# An antibody Fv against a fatty acid desaturase domain-containing protein

The starting design was an antibody Fv set against a largely helical surface of a fatty acid desaturase domain-containing protein from Verrucomicrobiota. All structures and binding outcomes here were computed, with no experimental measurement behind them.

Target sequence: MLTDRTKFIRWYVSPYNRLKQIPRGDGAFVALSMGFFLCERYYRIKSNTITQHNKTEPFLKKAAWDFDCDLKLFRHFWFLFRHGMQHQGQPKKKIKDYQLGGKTYRYKWMIGAEFGERPSLCVNNGRKIIAINPWKFTRFMLTRFIRNPEILRRSISHSLGDIFPLPPGCQCSEKPY

Starting design: VH: EVQLQESGPSLVKPSQTLSLTCSVTGDSITIFRYSWIRKFPGNKLEYMGYISPSGVTLYHPSLKSRISITRDTSKNQHYLQLSSVTTEDTATYYCANLELGYWGEGTLVTVSA VL: DIVLTQSPATLSVTPGDSVSLSCRASQSIDNDLHWYQQKSHESPRLLIKYANTRASGIPSRFSGSGSGTDFTLSINSVETEDFGMYFCQQDYDKLVTFGGGTKLEIK

Co-folded model of the target and the binder:
């Protein structure tokens, strides 16, 4: 019934726009979380790693390429922000880089409207900071999905019709049968 | 719908600079990489290079000393310049968005005295 | 440069035949292999993306397979509009390359 493009707009673009309307940027972490799962989904499709959850370097390489970002910086950004937000709701303070022998790196992080769509490395009083614009990063991913119908088709399940009502003939039970 | 159209002279003399324009309609050229590709007589395709959403370029090593890809985002156009051409540069030139599979119609450029 | 070697160079068939076109990469390129059709005086037309995914509007008689170094484009029951050039293209690294092409022609 609904096209893949219409579903994507209704379920991701529209909520993103509403988050952006929240005063003081208070929707930024939720918007950034959306950006990370869209980025991971998009580039896992492109690198054929959707089912290979521990295989991150192939999609990170593709993503860093599109963002015009140094691969080491993009990898450190990813592990600092994406992994921390998934488990703690905020970026981490340290990461290990297994592409560089498992070496530990320590960073502070910043988000803000003054930054760009790609991660940047700032240094202040000897402290290294990875910074990102949560809105531009997420918009970059929303735009790439909307403009790529092959990725949209592979991203949205063909079984996603109307996800709120039960299909005809379905019955729910509190017990397994 | 995204459309790409190449334009420029169809005949260029040896040692001159080949200059082509790609006009893009239906999307902004700042969203995806845009590439130049040429097809030689004999159906051989050669990738020439790209310009990225942020304006970063990459050029084929064999062309690096002679090629320039630039853009004007206000006109939604990108440009190919190839200097010091020879008859071996005779080809059909395409601009393309390879990620989405969009190609221009192509323009034949003949290099001859 | 990643070299893509296509074979055969020319394939002569009768409409209704089923055919397979080969593309071999000089190194592993995972699934970053794409197939194009180009008819005389036309621009290349994207057929298959990521080795096995048909582009929008491409008939089901076209299919792709392979990964790593060996890739195949299959056309089941060739139709008269299918004759022309077929190219493979990789974007595993930033320097895109194309195969030398296979000409599909009427017998």
């Amino acid at each position: 019934m609904l096209t893949d493009r219409t579903k994507f707009i209704r379920w991701y673009v529209s909520p993103y726009n509403r988050l952006k309307q929240i005063p003081r940027g208070d929707g930024a972490f939720v918007a950034l979380s959306m950006g990370f799962f869209l980025c991971e989904r998009y580039y896992r499709i492109k690198s054929n790693t959707i089912t290979q959850h521990n295989k991150t370097e192939p999609f990170l390489k593709k993503a860093a390429w599109d963002f015009d970002c140094d691969l080491k910086l993009f990898r450190h950004f990813w592990f600092l922000f994406r992994h921390g937000m998934q488990h703690q709701g905020q970026p981490k303070k340290k990461i290990k880089d297994y592409q560089l022998g498992g070496k530990t790196y320590r960073y502070k992080w910043m988000i803000g409207a003054e930054f760009g769509e790609r991660p940047s490395l700032c240094v202040n009083n000897g402290r290294k900071i990875i910074a990102i614009n949560p809105w531009k990063f997420t918009r970059f991913m929303l735009t790439r999905f909307i403009r790529n119908p092959e990725i949209l088709r592979r991203s949205i399940s063909h079984s996603l019709g109307d996800i709120f009502p039960l299909p005809p003939g379905c019955q729910c039970s509190e017990k397994p049968y | 719908e995204v459309q790409l159209q190449e334009s420029g002279p169809s005949l260029v003399k040896p040692s001159q600079t080949l200059s082509l324009t790609c006009s893009v309609t239906g999307d902004s050229i700042t969203i995806f990489r845009y590439s130049w590709i040429r097809k030689f007589p004999g159906n051989k395709l050669e990738y020439m290079g790209y310009i990225s959403p942020s304006g970063v370029t990459l050029y084929h090593p064999s062309l690096k000393s002679r090629i320039s890809i630039t853009r004007d985002t206000s006109k939604n156009q990108h440009y190919l310049q190839l200097s010091s051409v020879t008859t071996e540069d005779t080809a059909t030139y395409y601009c393309a968005n390879l990620e989405l599979g969009y190609w221009g119609e192509g323009t034949l450029v003949t290099v001859s005295a | 440069d990643i070299v893509l070697t296509q074979s055969p160079a020319t394939l002569s068939v009768t409409p209704g035949d089923s055919v397979s076109l080969s593309c071999r990469a000089s190194q592993s390129i995972d699934n970053d292999l794409h197939w194009y059709q180009q008819k005389s005086h036309e621009s290349p037309r994207l057929l298959i993306k990521y080795a096995n995914t048909r582009a929008s509007g491409i008939p089901s008689r076209f299919s792709g397979s392979g990964s790593g170094t060996d890739f195949t484009l299959s056309i089941n029951s060739v139709e008269t509009e299918d004759f022309g050039m077929y190219f493979c293209q990789q974007d595993y690294d930033k320097l895109v390359t194309f195969g030398g092409g296979t000409k599909l022609e009427i017998k």

Binder residues are marked HC (heavy chain) or LC (light chain), and unmarked residues belong to the target. Numbering is sequential along each chain.

The starting interface was rich in salt bridges: HC Glu99 paired with Lys46 and Arg144, HC Asp27 with Arg147, HC Arg33 with Asp66, and LC Asp32 with Lys62. HC Phe32 lay against Arg144 and Arg147, while HC Ser52 and HC Ser54 hydrogen-bonded to Asp68. HC Arg33 and LC Lys94 rested on Trp65, and LC Tyr50 on Lys46.

## HC L100Q / LC D32L

HC L100Q / LC D32L was judged about neutral for predicted binding. HC Gln100 exchanged leucine's packing against Arg147 and Asn148 for a hydrogen bond to the Arg147 backbone. LC Leu32 made the opposite kind of trade, replacing the Lys62 salt bridge with packing. The exchanges may have balanced, and the starting sequence remained the working design.

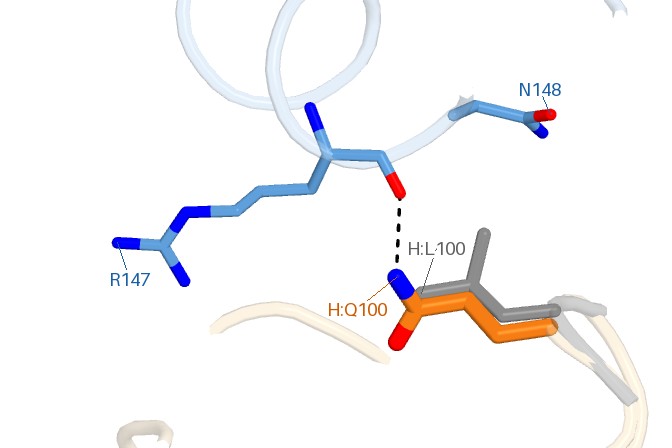
HC L100Q beside Arg147 and Asn148, with the old side chain gray, the new one orange and target residues blue. Throughout, dashed lines are the polar contacts of just the one model drawn; the discussion ignores those that don't recur across predictions.

## HC D27M/P53D

With HC D27M/P53D, the binder was predicted to bind far worse, and no reliable pose emerged. Methionine removed the charge that had paired with Arg147, while aspartate replaced a rigid proline at the edge of acidic Asp68. Either could have been costly, and neither was kept.

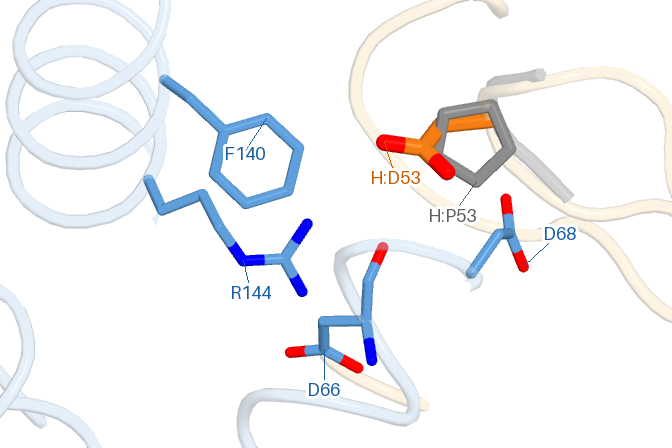
HC P53D laid onto the earlier pose, near Asp66, Asp68, Phe140 and Arg144.

## HC S52L/L100D

HC S52L/L100D likely made a far looser binder than the working design and was dropped. The variant could not be placed with confidence, leaving only the old contacts as clues. Leucine could not repeat the HC Ser52 hydrogen bond to Asp68, and aspartate may have been a poor substitute for HC Leu100 against Arg147 and Asn148.

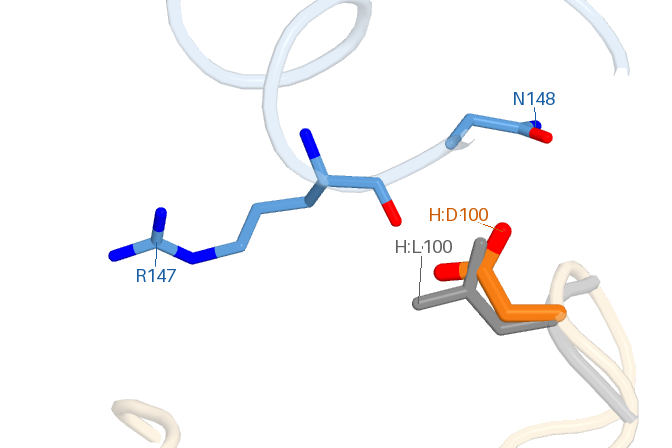
HC L100D laid onto the earlier pose, beside Arg147 and Asn148.

## HC S54D / LC N31Q

The binder was changed by HC S54D / LC N31Q, and a large predicted impairment followed, with no dependable pose. HC Ser54 had hydrogen-bonded to Asp68 and Arg118, so a carboxylate there plausibly repelled Asp68. LC Asn31 had only grazed Lys46, Ser47 and Asn48, though its replacement may also have contributed. Both substitutions were discarded.

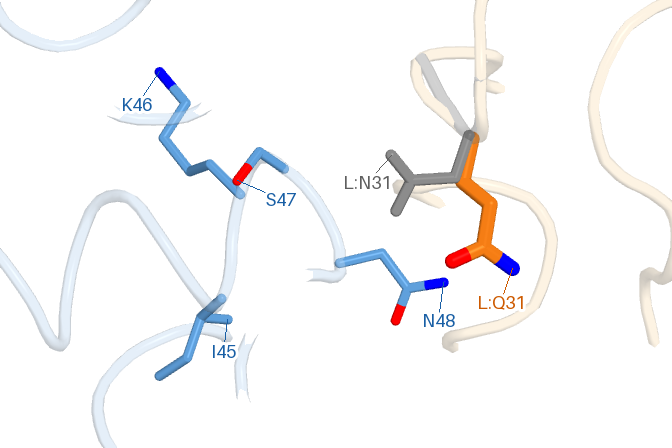
LC N31Q laid onto the earlier pose, near Ile45, Lys46, Ser47 and Asn48.

## HC S54R

When HC S54R was introduced, the modelled complex was tighter. Where serine had offered a short hydroxyl, this CDR-H2 arginine formed salt bridges with Asp68 and Glu117, hydrogen-bonded to the Asp66 and Phe67 backbone, and lay against Phe67. Its reach and charge apparently outweighed the nearness of positive Arg118. Elsewhere, HC Tyr50 settled against Trp65 and LC Asp91 paired with Lys62. This variant became the working design.

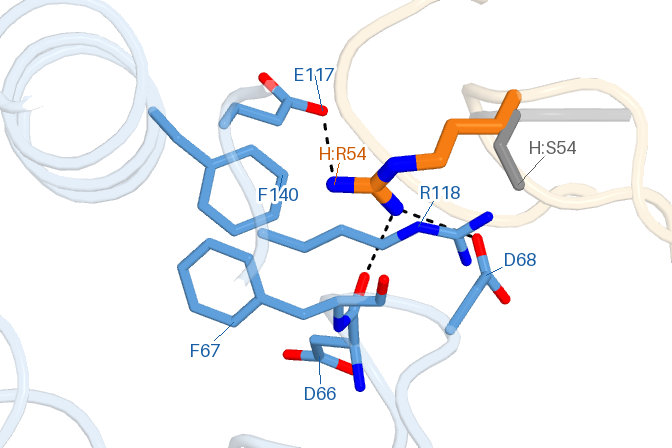
HC S54R among Asp66, Phe67, Asp68, Glu117 and Arg118.

## HC S52N

HC S52N counted as a loss for predicted binding and was set aside. Asparagine still hydrogen-bonded to Asp68, but HC Tyr50 lost its hold on Trp65 and HC Arg54 its bond to the Phe67 backbone. The larger side chain probably displaced its neighbours, at a cost that new light-chain contacts did not repay.

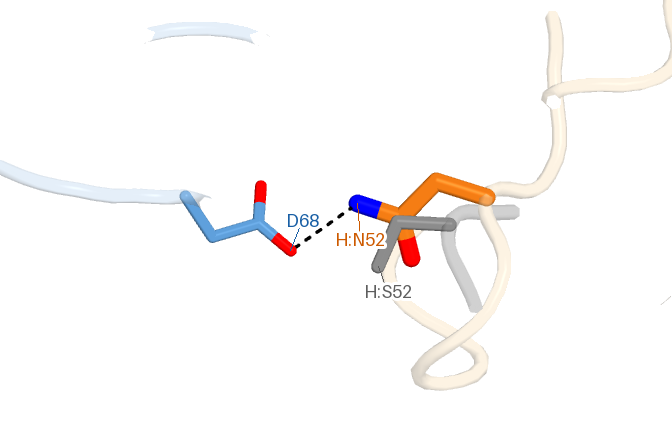
HC S52N beside Asp68.

## HC S52Q/L100M

With HC S52Q/L100M, binding was expected to be far worse, so the working design stood. HC Met100 touched Asn148 as leucine had. HC Gln52 kept the Asp68 bond and reached the Trp65 backbone, yet HC Arg54 came away from Phe67 and the Asp66 backbone. Crowding in CDR-H2 was again plausible, although the substitutions were not separated.

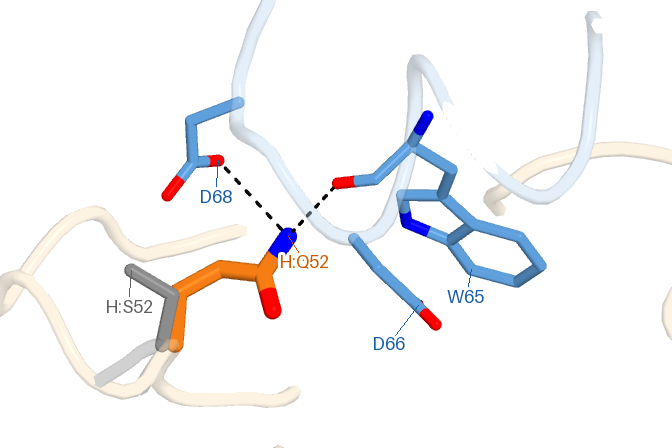
HC S52Q with Trp65, Asp66 and Asp68.

## HC G26S/F32Y

HC G26S/F32Y likely made the binder far looser than the working design and was not retained. HC Ser26 brushed Arg147, where glycine had made no steady contact, and HC Tyr32 lay against Arg144 and Arg147 just as phenylalanine had. These contacts did not explain the loss.

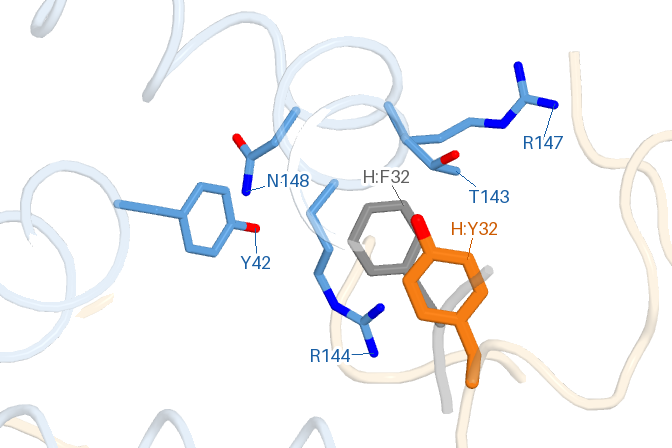
HC F32Y near Tyr42, Thr143, Arg144, Arg147 and Asn148.

## HC R33E/E99D

After the substitutions HC R33E/E99D, computed binding fell sharply and no convincing pose remained. Glutamate reversed the charge that had paired with Asp66. Aspartate preserved the charge of HC Glu99 but may have been too short to reach Tyr42, Lys46 and Arg144 together. The variant was rejected.

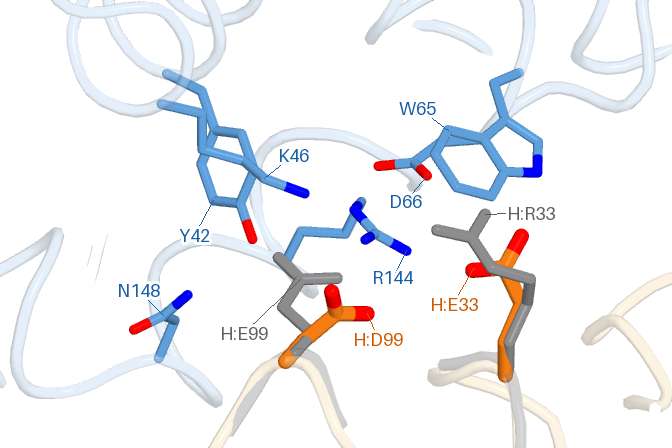
HC R33E/E99D laid onto the earlier pose, with Tyr42, Lys46, Trp65, Asp66 and Arg144.

## HC R33H / LC D91E

When HC R33H / LC D91E was introduced, the complex was predicted to be about as tight, and the working design was unchanged. HC His33 lay against Asp66 without a salt bridge, and LC Glu91 largely let go of Lys62 and Trp65. Relief of the repulsion between HC Arg33 and Lys46 may have compensated, along with a new bond from HC Glu99 to Asn148.

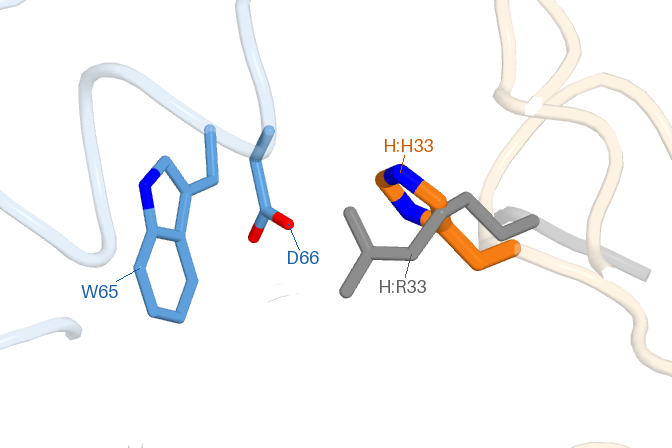
HC R33H beside Trp65 and Asp66.

## HC Y50G

HC Y50G was a setback for predicted binding and was left behind. Tyrosine had both packed against Trp65 and hydrogen-bonded to it, whereas glycine made no lasting contact. HC Arg33 also switched its salt bridge from Asp66 to Asp68, suggesting that the ring helped organize nearby side chains.

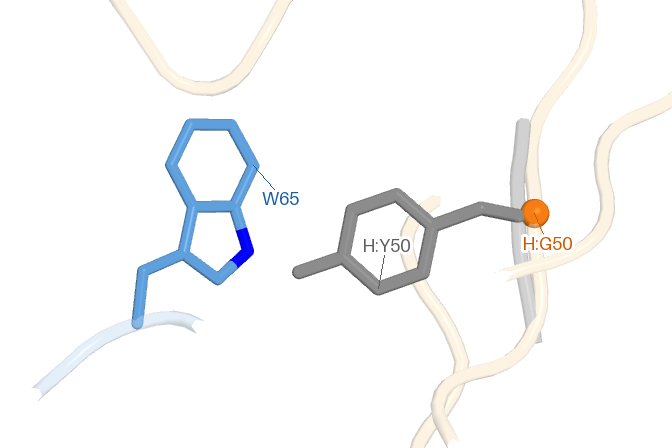
HC Y50G beside Trp65.

## LC N31S/T53Q

With LC N31S/T53Q, the binder was predicted to bind better. Both old residues had only skimmed the target. LC Ser31 now sat against Asn48, while the longer LC Gln53, whose amide can both donate and accept hydrogen bonds, engaged Asn48, Arg154 and the Ile45 backbone. Neighbouring CDR-L2 residues gained bonds to Asn48 and Glu150. This network seemingly outweighed some lost packing on Trp65, and both substitutions entered the working design.

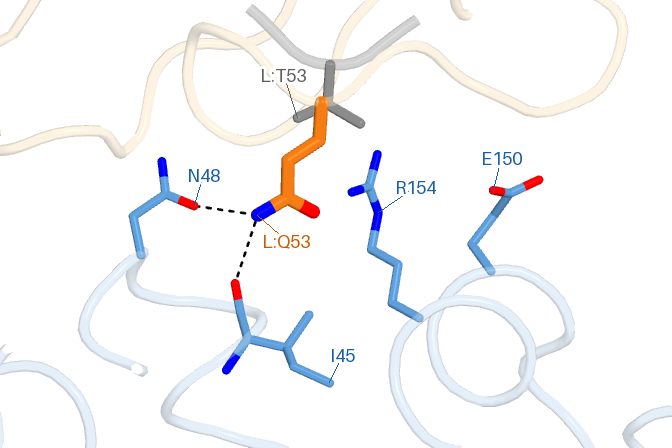
LC T53Q among Ile45, Asn48, Glu150 and Arg154.

## HC E99W

HC E99W likely made a far looser binder and was not adopted. Tryptophan kept a hydrogen bond to Tyr42 and pressed against Tyr42, Tyr43, Lys46 and Asp66, but forfeited the salt bridges to Lys46 and Arg144. Broader packing apparently could not replace charge pairing at this CDR-H3 position.

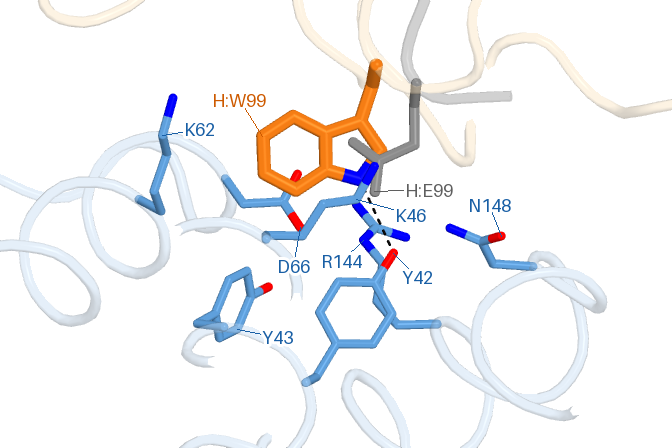
HC E99W among Tyr42, Tyr43, Lys46, Asp66 and Arg144.

## HC R54H / LC A51T

The binder was changed by HC R54H / LC A51T, and predicted binding was enhanced. HC His54 stayed against Phe67 and Asp68 and held Asp68 and Glu117 through hydrogen bonds instead of salt bridges, perhaps easing repulsion from Arg118. LC Thr51 just reached Asn48, where alanine had no steady contact. Neither could be credited alone, and both were carried forward.

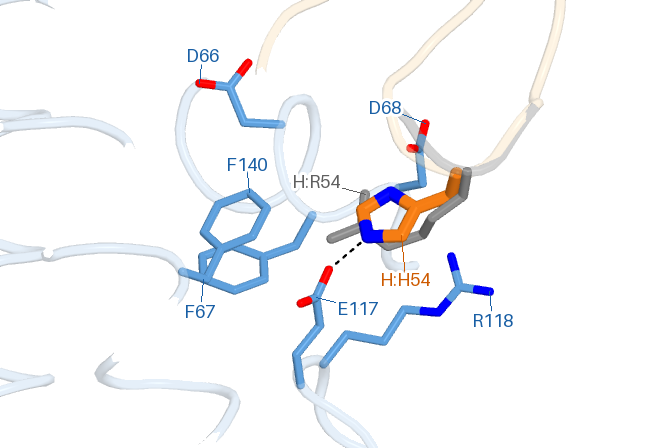
HC R54H with Phe67, Asp68, Glu117 and Arg118.

## HC H54R / LC A55V

When HC H54R / LC A55V was introduced, the modelled complex was about equally tight, so HC His54 stayed. Arginine regained its salt bridges and backbone bonds, along with its proximity to Arg118. LC Val55 remained as peripheral as alanine. The result suggested that arginine and histidine served comparably here.

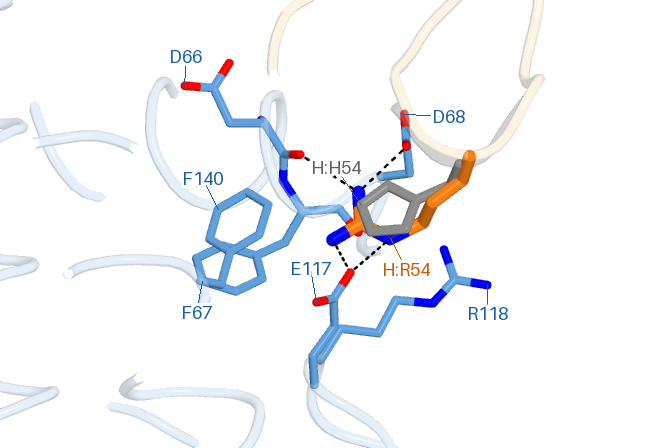
HC H54R with Asp66, Phe67, Asp68, Glu117 and Arg118.

## LC Y50R/R54K

LC Y50R/R54K was roughly neutral for predicted binding and was not kept. LC Arg50 preserved tyrosine's contacts, paired with Glu150 and took over the Ile45 backbone bond from LC Gln53, but brought positive charge near Arg154. LC Lys54 retained the backbone bond to Arg154 and lost that to Arg153. Gains and losses appeared to cancel.

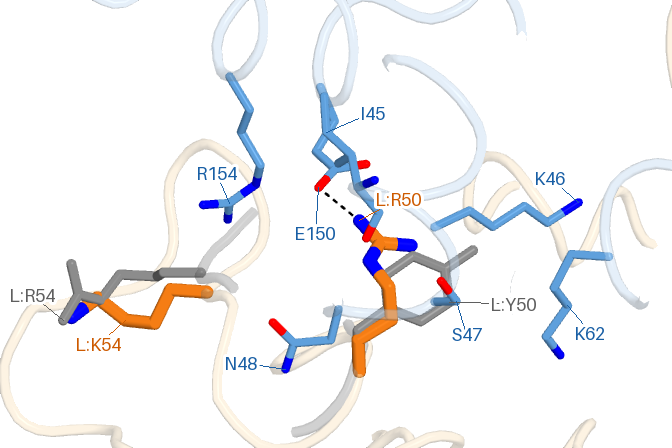
LC Y50R/R54K near Ile45, Lys46, Asn48, Glu150 and Arg154.

## HC R33Y / LC S56G

With HC R33Y / LC S56G, the binder was expected to bind worse, and the working design stood. HC Tyr33 touched Asp66 and bonded to the Trp65 backbone but made no salt bridge. LC Gly56 kept its backbone bond to Glu150 while losing serine's side-chain bonds to Glu150 and Arg153. Since the HC His33 variant had tolerated losing the same bridge, tyrosine's bulk or the missing serine hydroxyl may have mattered more.

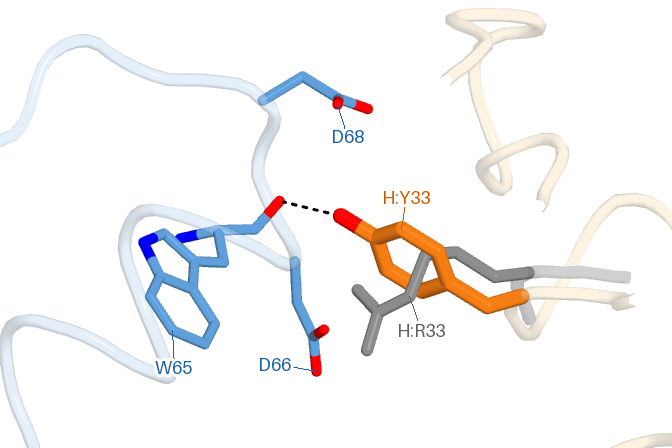
HC R33Y beside Trp65, Asp66 and Asp68.

## The final design and what the target favored

The best design carried HC S54H and LC N31S/A51T/T53Q. It was predicted to bind far better than the start, with a confidently modelled interface.

Final design: VH: EVQLQESGPSLVKPSQTLSLTCSVTGDSITIFRYSWIRKFPGNKLEYMGYISPHGVTLYHPSLKSRISITRDTSKNQHYLQLSSVTTEDTATYYCANLELGYWGEGTLVTVSA VL: DIVLTQSPATLSVTPGDSVSLSCRASQSIDSDLHWYQQKSHESPRLLIKYTNQRASGIPSRFSGSGSGTDFTLSINSVETEDFGMYFCQQDYDKLVTFGGGTKLEIK

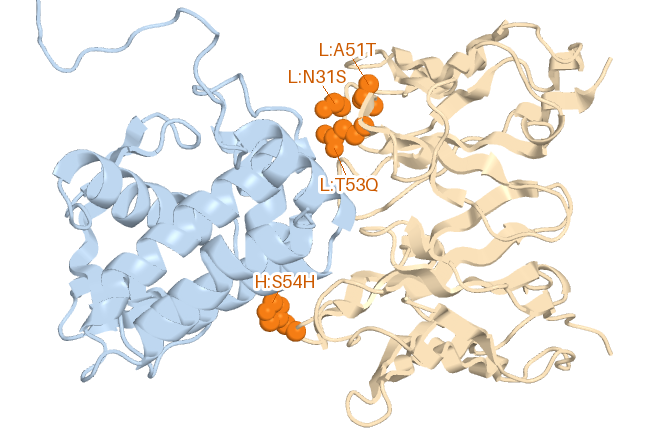
The whole final complex, with the target pale blue, the binder pale orange and side chains that differ from the start as orange spheres.

The predictions favored glutamate at HC 99 to pair with Lys46 and Arg144, tyrosine at HC 50 against Trp65, and a small serine at HC 52 beside Asp68. At HC 54 they favored histidine or arginine, donors able to engage both Asp68 and Glu117. On the light chain, they favored neutral polar side chains around Asn48 and Arg154, namely LC Ser31, LC Thr51 and LC Gln53, although none was tested alone.

They disfavored enlarging HC Ser52, stripping the ring from HC Tyr50, and trading the charge of HC Glu99 for bulk. Paired substitutions argued, less directly, for preserving HC Asp27 and HC Phe32 against Arg147 and LC Ser56 against Glu150, and for keeping acids away from Asp66 and Asp68. Overall, the models favored polar groups of suitable reach and charge that left neighbouring contacts largely intact.